Designing a minibinder against a bacterial carboxypeptidase regulatory-like domain-containing protein

The starting design is an 84-residue minibinder that pairs its first strand with a target strand and lays its first helix across the neighbouring sheet. All structures and binding outcomes here come from computation, and none has been measured.

Target sequence: MRKLLTAALLALTTPLMAAEATGSIAGAADAGAQIVVTNIGSGEIIGIMVRDDGTYRAEGLKPGRDRIVETGPHHAPREVGVNAGKESQVDLAARK

Starting binder: GKPKENLQFRFRAAKDKKIREEMEKFIEEFFRYFGENPEEIENKFDQFLERARELVEKAKKSGEPNAEGVLEMIQKFYHKFYQQ

This is the structural model for those sequences.
């Protein structure tokens, strides 16, 4: 009777670097429109394309106060608090 | 269609509030114009590119070391959506 001894080497010695904590903003917007997100503290600006189904998602946002606006007439900017590991729901579609 | 990623174009504008607001307005105008008038891109893109260069020079005069991101963003937009 033979026993096979298999040594499984777990090469997990690489320290897990904590990913830069980021949050996201998502919601409804006018299909075909574009969205501009500005981190007020850093001055970083992100342009986002709204999907054909009228949804958008801004990812990789540093925590803090962001300004978000859908481009087009009659859209005012909004300020959104972004928190690490969380997604803020913001609907930007025009109201009737 | 299967969404791969949200299409995001990222750049650092400026910490100077006035310059940042000018770049924000420029980008909003750029996106709105070509979102509403996609057929005009070949006729009008150079005008927007010239305006972006002017904003970059203004930002450089105000001491912003990485001001050219707005040019890269609109050129990536042009390449992605109008030369495919």

Binder Phe9 and Phe11 form backbone hydrogen bonds with target Gly47 and Ile45. Binder Arg10 and Glu24 form salt bridges with target Glu44 and Arg67, respectively. Each step edits the binder's parent sequence, meaning the best design so far, and is compared with it.

Problem: What do R10M, R20K, E36R and F77E do together?

Solution: They are expected to reduce affinity, and the parent sequence stays. No reliable pose emerges, so the new contacts are unknown. Methionine cannot reproduce Arg10's salt bridge to target Glu44, and Glu77 puts a charge where phenylalanine rested on target Met49. Either might contribute.

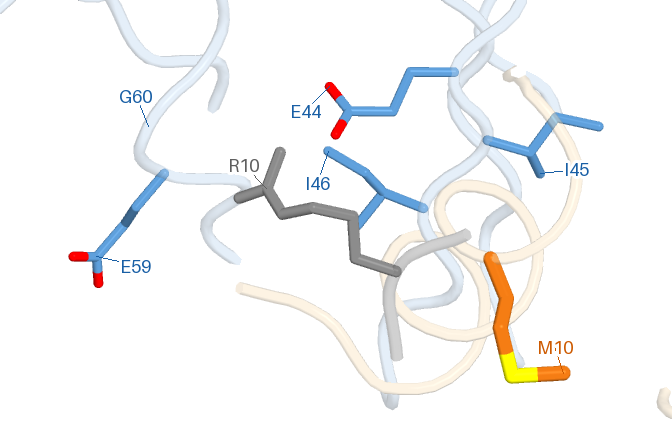
R10M, overlaid on the earlier pose, near target Glu44, Ile46 and Glu59, with the old side chain gray, the new one orange and target residues blue. The close-ups each come from a single predicted structure, whose polar contacts are dashed; only those that persist from model to model count as bonds in the text.

Problem: How does the binder fare with N6D, Q8M, F11Y and F31M?

Solution: It is a poorer predicted binder and is dropped. Its placement is uncertain. Loop residue Asn6 donated a hydrogen bond to target Glu59, which aspartate would tend to repel, but the four edits cannot be separated.

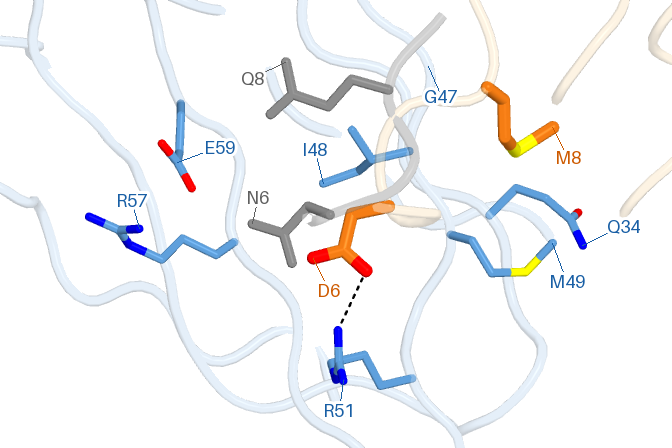
Q8M and N6D with target Ile48, Arg57 and Glu59.

Problem: What is the effect of R12P?

Solution: The predicted effect is positive, and Pro12 is carried forward. Arg12 only grazed the target, and proline makes no steady contact. Binder Ile27 gains packing on target Ile45, while Ala13 loses that contact and its backbone bond to target Gly43. Proline may stiffen the strand's end, but the contacts do not explain the gain.

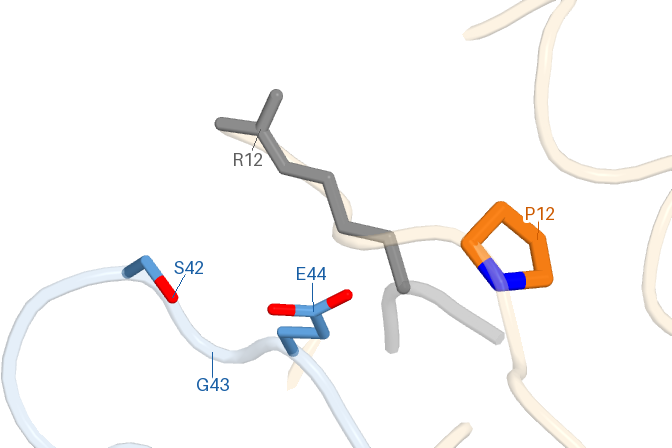
R12P beside target Ser42, Gly43 and Glu44.

Problem: What follows from A13G and F31M?

Solution: The pair is expected to enhance affinity and joins the parent sequence. Loop residue 13 stops packing on target Glu44, while helix residue 31 keeps target Gln34 and Gly47 but leaves Val36. Fewer contacts offer no obvious reason for improvement. F31M also appeared in an earlier rejected set, so its own contribution is unclear.

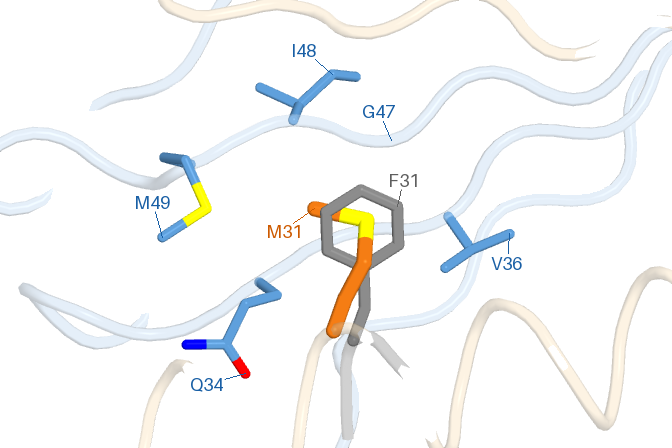
F31M among target Gln34, Val36 and Gly47.

Problem: How do N6I, R10K, E28D and F81Y compare?

Solution: The predicted effect is strongly negative, so none is kept. Lys10 still packs on target Ile46 but lacks arginine's salt bridge and its bonds to the backbone of target Glu59 and Gly60. Ile6 gives up asparagine's hydrogen bonds, and the shorter Asp28 no longer reaches target Val36. These losses probably outweigh Tyr81's packing on target Met49.

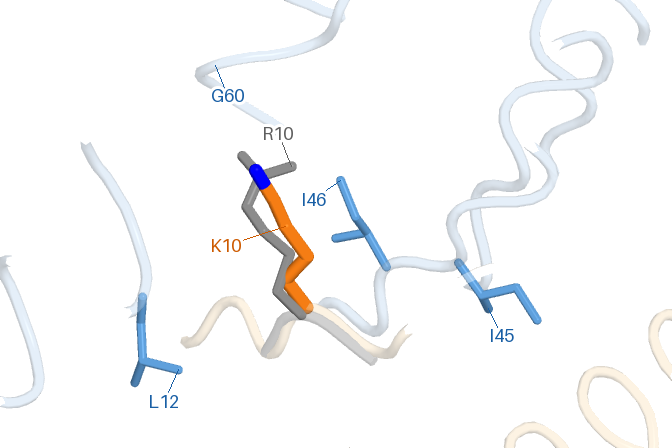
R10K near target Ile45, Ile46 and Gly60, with the old binder overlaid on the new pose.

Problem: What happens with Q8N, R10K, E24A and R32S?

Solution: This is a much poorer predicted binder, and it is discarded. The pose moves, and all four shorter side chains lose contacts. Lys10 retains the salt bridge this time, yet again lacks the bonds to the target backbone, which may need arginine's branched tip. Ala24 cannot make glutamate's polar links to target Thr38 and Arg67.

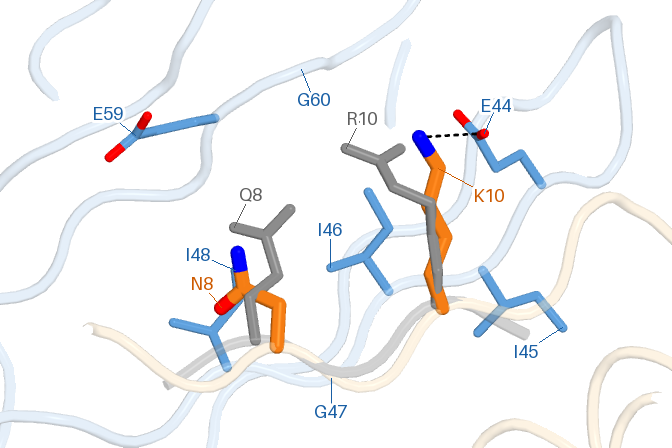
R10K and Q8N with target Glu44, Ile46, Glu59 and Gly60.

Problem: What do N6M, M23L and G35Q bring?

Solution: They are expected to reduce affinity, leaving the parent sequence unchanged. Met6 lies against target Arg51 and Arg57 but loses asparagine's hydrogen bonds to the Arg57 backbone and Glu59, a plausible cost. In the helix, Leu23 and Gln35 only brush the target.

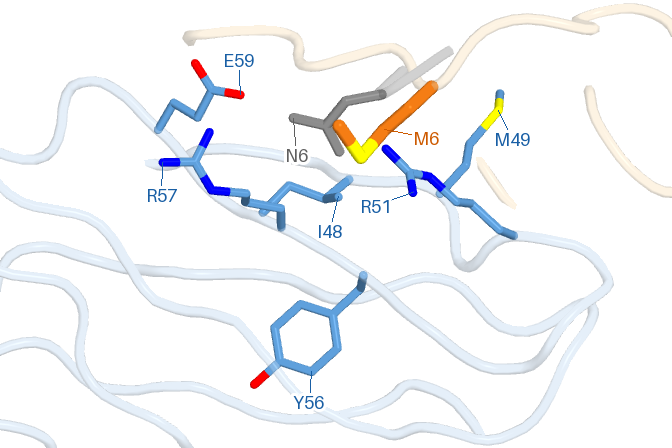
N6M near target Arg51, Arg57 and Glu59.

Problem: How does Q8L perform?

Solution: Predicted affinity is essentially unchanged, and the edit is not adopted. Gln8 packed on target Ile46 and bonded to the Glu59 backbone. In a shifted pose, Leu8 packs on target Gln34 and Gly47 through Met49, while the backbone bond to Met49 passes from binder Leu7 to Asn6. Gains and losses appear to cancel.

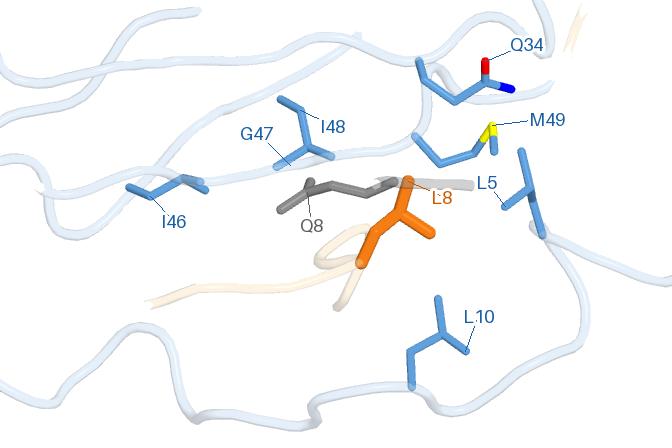
Q8L with target Gln34, Gly47, Ile48 and Met49.

Problem: What results from E28L, G35K and A67P?

Solution: The variant is a better predicted binder and becomes the parent sequence. Leu28 adds target Gln34 and Ile35 to glutamate's contacts with Val36 and Thr71, and a nonpolar side chain plausibly suits this patch. Lys35 reaches target Gly32 and Met49, while Pro67 has no steady contact. Backbone bonds form to target Gly43 and Glu44 as the one to Met49 disappears. Credit belongs to the set.

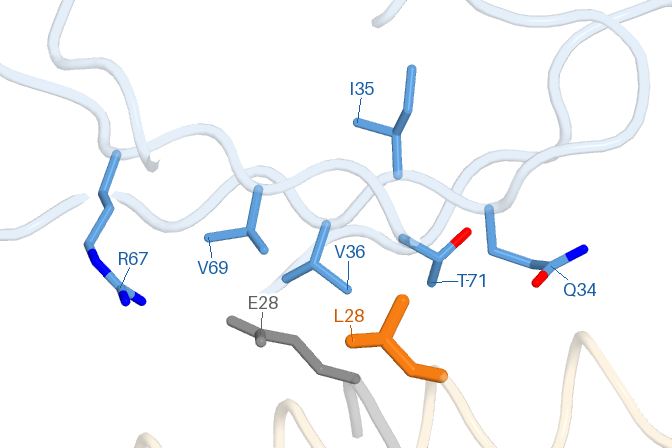
E28L against target Gln34, Ile35, Val36 and Thr71.

Problem: What is the outcome of G1Q, K4F, F9L and R20Q?

Solution: The predicted effect is positive, and all four are retained. Helix residue Gln20 keeps arginine's packing on target Thr38 and adds hydrogen bonds to target Arg67 and the Ile40 backbone. Removing a positive charge near that arginine may help. Phe4 gains packing on target Met49, Leu9 preserves the backbone pairing, and Gln1 makes no lasting contact.

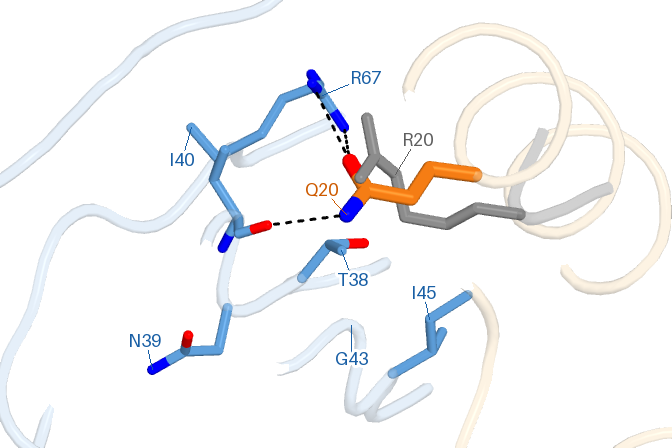
R20Q with target Thr38, Ile40 and Arg67.

Problem: How do L7F, L9R, R10F and M31F affect the design?

Solution: They are expected to reduce affinity sharply and are rejected. Phe10 keeps target Ile46 but loses all of arginine's polar contacts. Phe31 packs only on target Gln34, whereas methionine also reached Gly47 and Met49. Positions 7 and 9 keep their contacts, making the other two edits likelier causes.

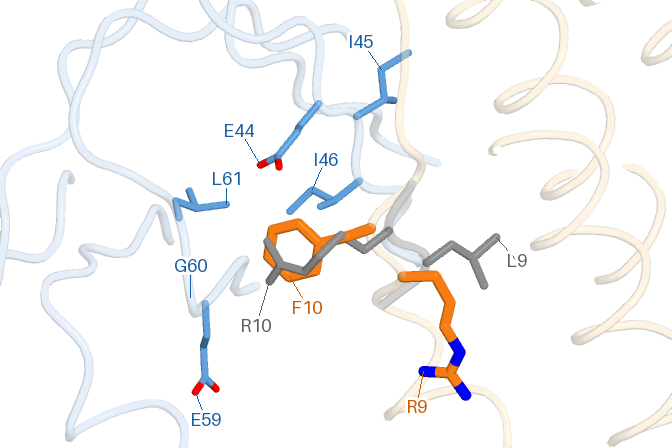
R10F and L9R near target Glu44, Ile46 and Glu59, with the old binder overlaid on the new pose.

Problem: What do Q8E, M23Q, I27L and Q75E do?

Solution: They give a better predicted binder, which becomes the parent sequence. Leu27 extends isoleucine's contact with target Val36 to Ile45 and Gly47, perhaps filling the space between helix and sheet better. Glu8 keeps its packing but loses the bond to the target Glu59 backbone. Gln23 recedes from target Ile45, and Glu75 has no steady contact. No edit is isolated.

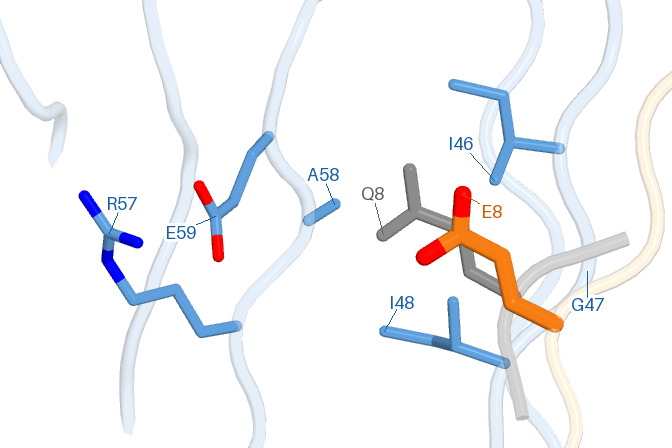
Q8E near target Ile46, Ile48 and Glu59.

Problem: How does a variant with L9M, E24N, M31Y and R32N fare?

Solution: The predicted effect is strongly negative, and it is set aside. No dependable pose is found. Asparagine is shorter than Glu24 and cannot form its salt bridge with target Arg67, while tyrosine may crowd Met31's site over target Gly47. Both explanations are tentative.

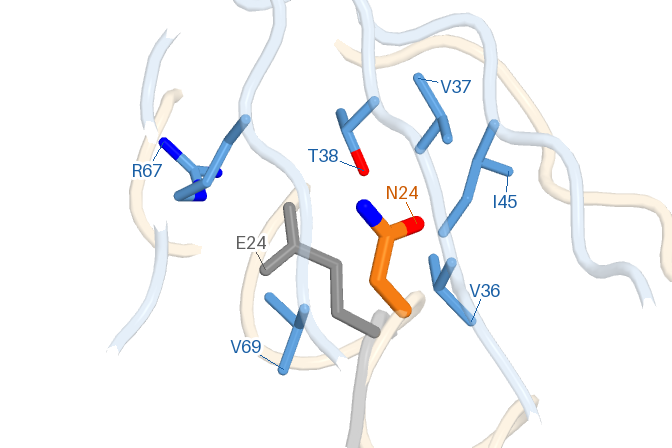
E24N, overlaid on the earlier pose, near target Val36, Thr38 and Arg67.

Problem: What is the effect of K17R and E21A?

Solution: The predicted effect is neutral, so the parent sequence stands. Both helix positions originally just grazed target Arg67, as Ala21 still does. Arg17 gains packing on target Ile40 but brings its positive charge close to Arg67, possibly offsetting the benefit.

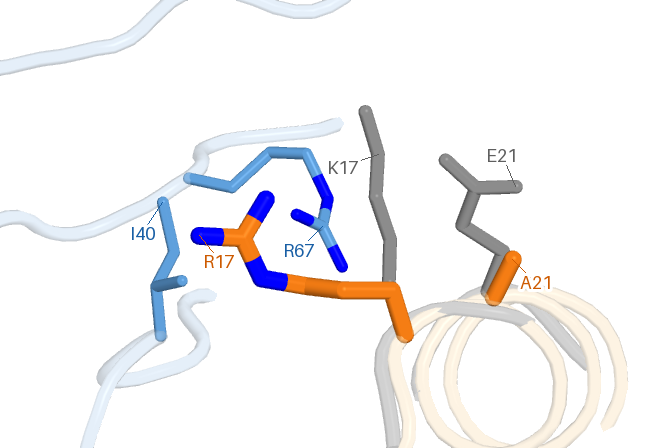
K17R and E21A beside target Ile40 and Arg67.

Problem: What follows from L7E, P12A, E24Q and K35R?

Solution: These edits are expected to reduce affinity and are not kept. Gln24 preserves the hydrogen bond to target Thr38 but loses the Arg67 salt bridge, suggesting that charge matters here. Glu7 also gives up packing on target Met49, and Ala12 remains peripheral. Arg35's new bond to the target Gly32 backbone apparently does not compensate.

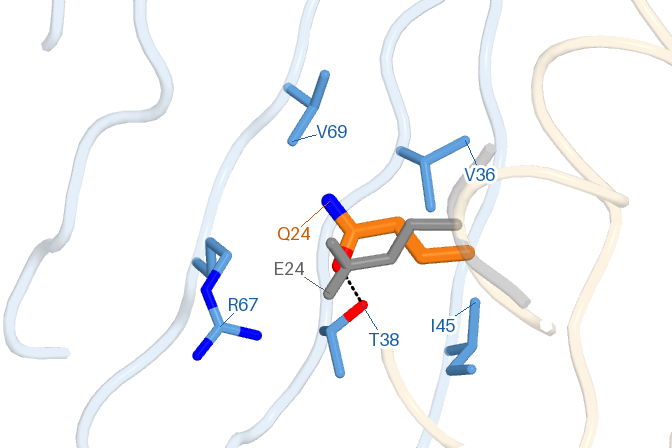
E24Q with target Val36, Thr38 and Arg67.

Problem: How do E21Q and L28F compare?

Solution: The result is a poorer predicted binder, and the parent sequence remains. Residue 21 still only skims the target. Phe28 keeps leucine's contacts and adds target Thr71, but binder Leu27 loses target Ile45, and binder Arg32 loses target Gln34 and Thr71. The larger ring may displace its neighbours.

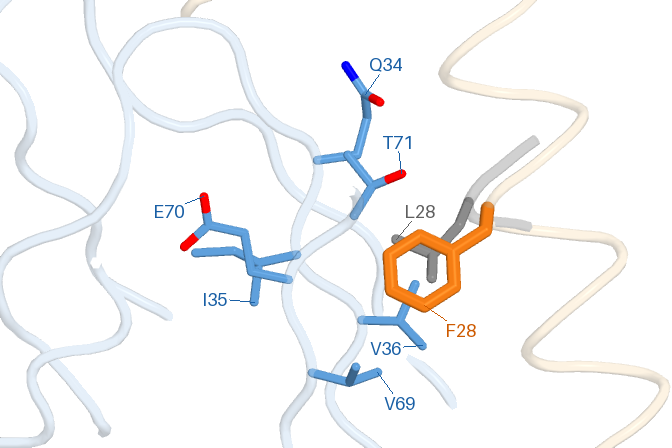
L28F against target Gln34, Val36, Val69 and Thr71.

Problem: What happens with E5F, Q20L, E24N and M31R?

Solution: Expected affinity falls steeply, and the set is dropped. The complex cannot be modelled with confidence. Phe5 removes a negative charge near target Asp52, but Leu20 cannot make glutamine's hydrogen bonds, Asn24 lacks the charge for a salt bridge, and Arg31 puts charge into a largely nonpolar site.

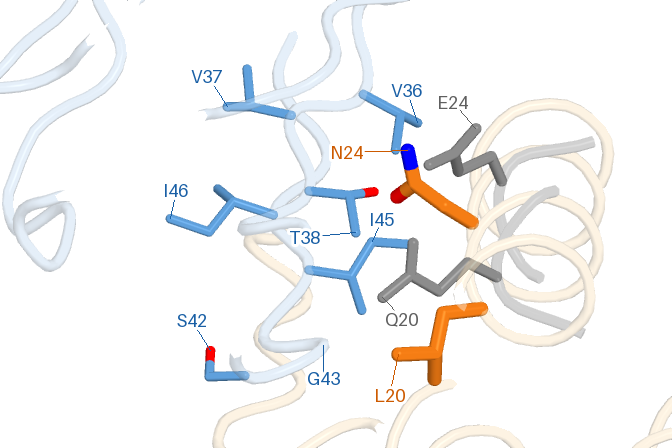
E24N and Q20L, overlaid on the earlier pose, near target Val36, Thr38 and Ile45.

Problem: What do L7N, E8P, M31L and R32P do together?

Solution: The predicted effect is strongly negative, and none is carried forward. Asn7 leaves target Met49, Pro8 loses packing on target Ile46 and Ile48, and Leu31 retains only target Gln34. Pro32 keeps only target Thr71. Proline lacks a backbone amide hydrogen, so it may distort both the strand and the helix.

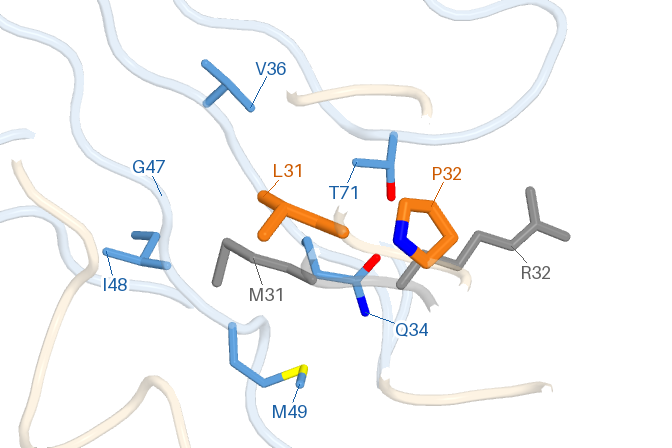
M31L and R32P near target Gln34, Gly47, Met49 and Thr71.

The best design overall comes from the step that introduced Q8E, M23Q, I27L and Q75E. It is a far better predicted binder than the start, with a confidently modelled interface.

Final binder: QKPFENLELRFPGAKDKKIQEEQEKFLLEFMRYFKENPEEIENKFDQFLERARELVEKAKKSGEPNPEGVLEMIEKFYHKFYQQ

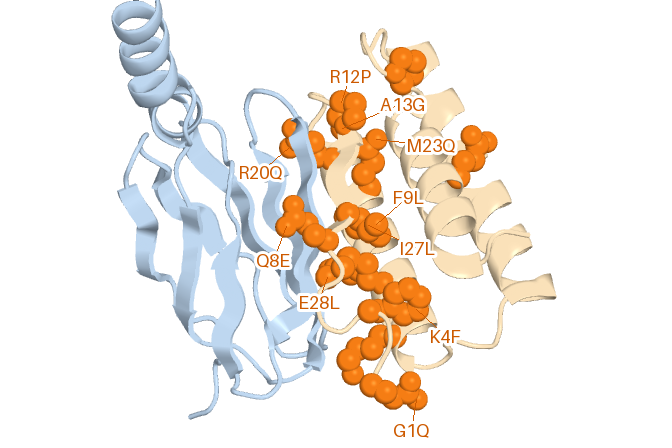
The final complex, with the target pale blue, the binder pale orange and side chains that differ from the start as orange spheres.

The predictions favor a binder strand whose positions 9, 11 and 13 pair with the backbone of target Gly47, Ile45 and Gly43, with proline at 12. They favor arginine at 10, lying on target Ile46 and bonding to the Glu59 backbone, and glutamate at 24, engaging target Thr38 and Arg67. Every variant replacing either residue ranks lower, though always with other edits present.

Along the binder helix, they favor neutral, polar glutamine at 20 and medium-sized nonpolar side chains over the target sheet: leucine at 27 and 28, and flexible methionine at 31. Arg32 and Lys35 extend the contact toward target Thr71 and Met49. The modelled results argue against shortening or neutralizing Glu24, placing a bulky ring at 28, replacing Met31, or introducing proline at 8 and 32, although these lessons rest on combined edits.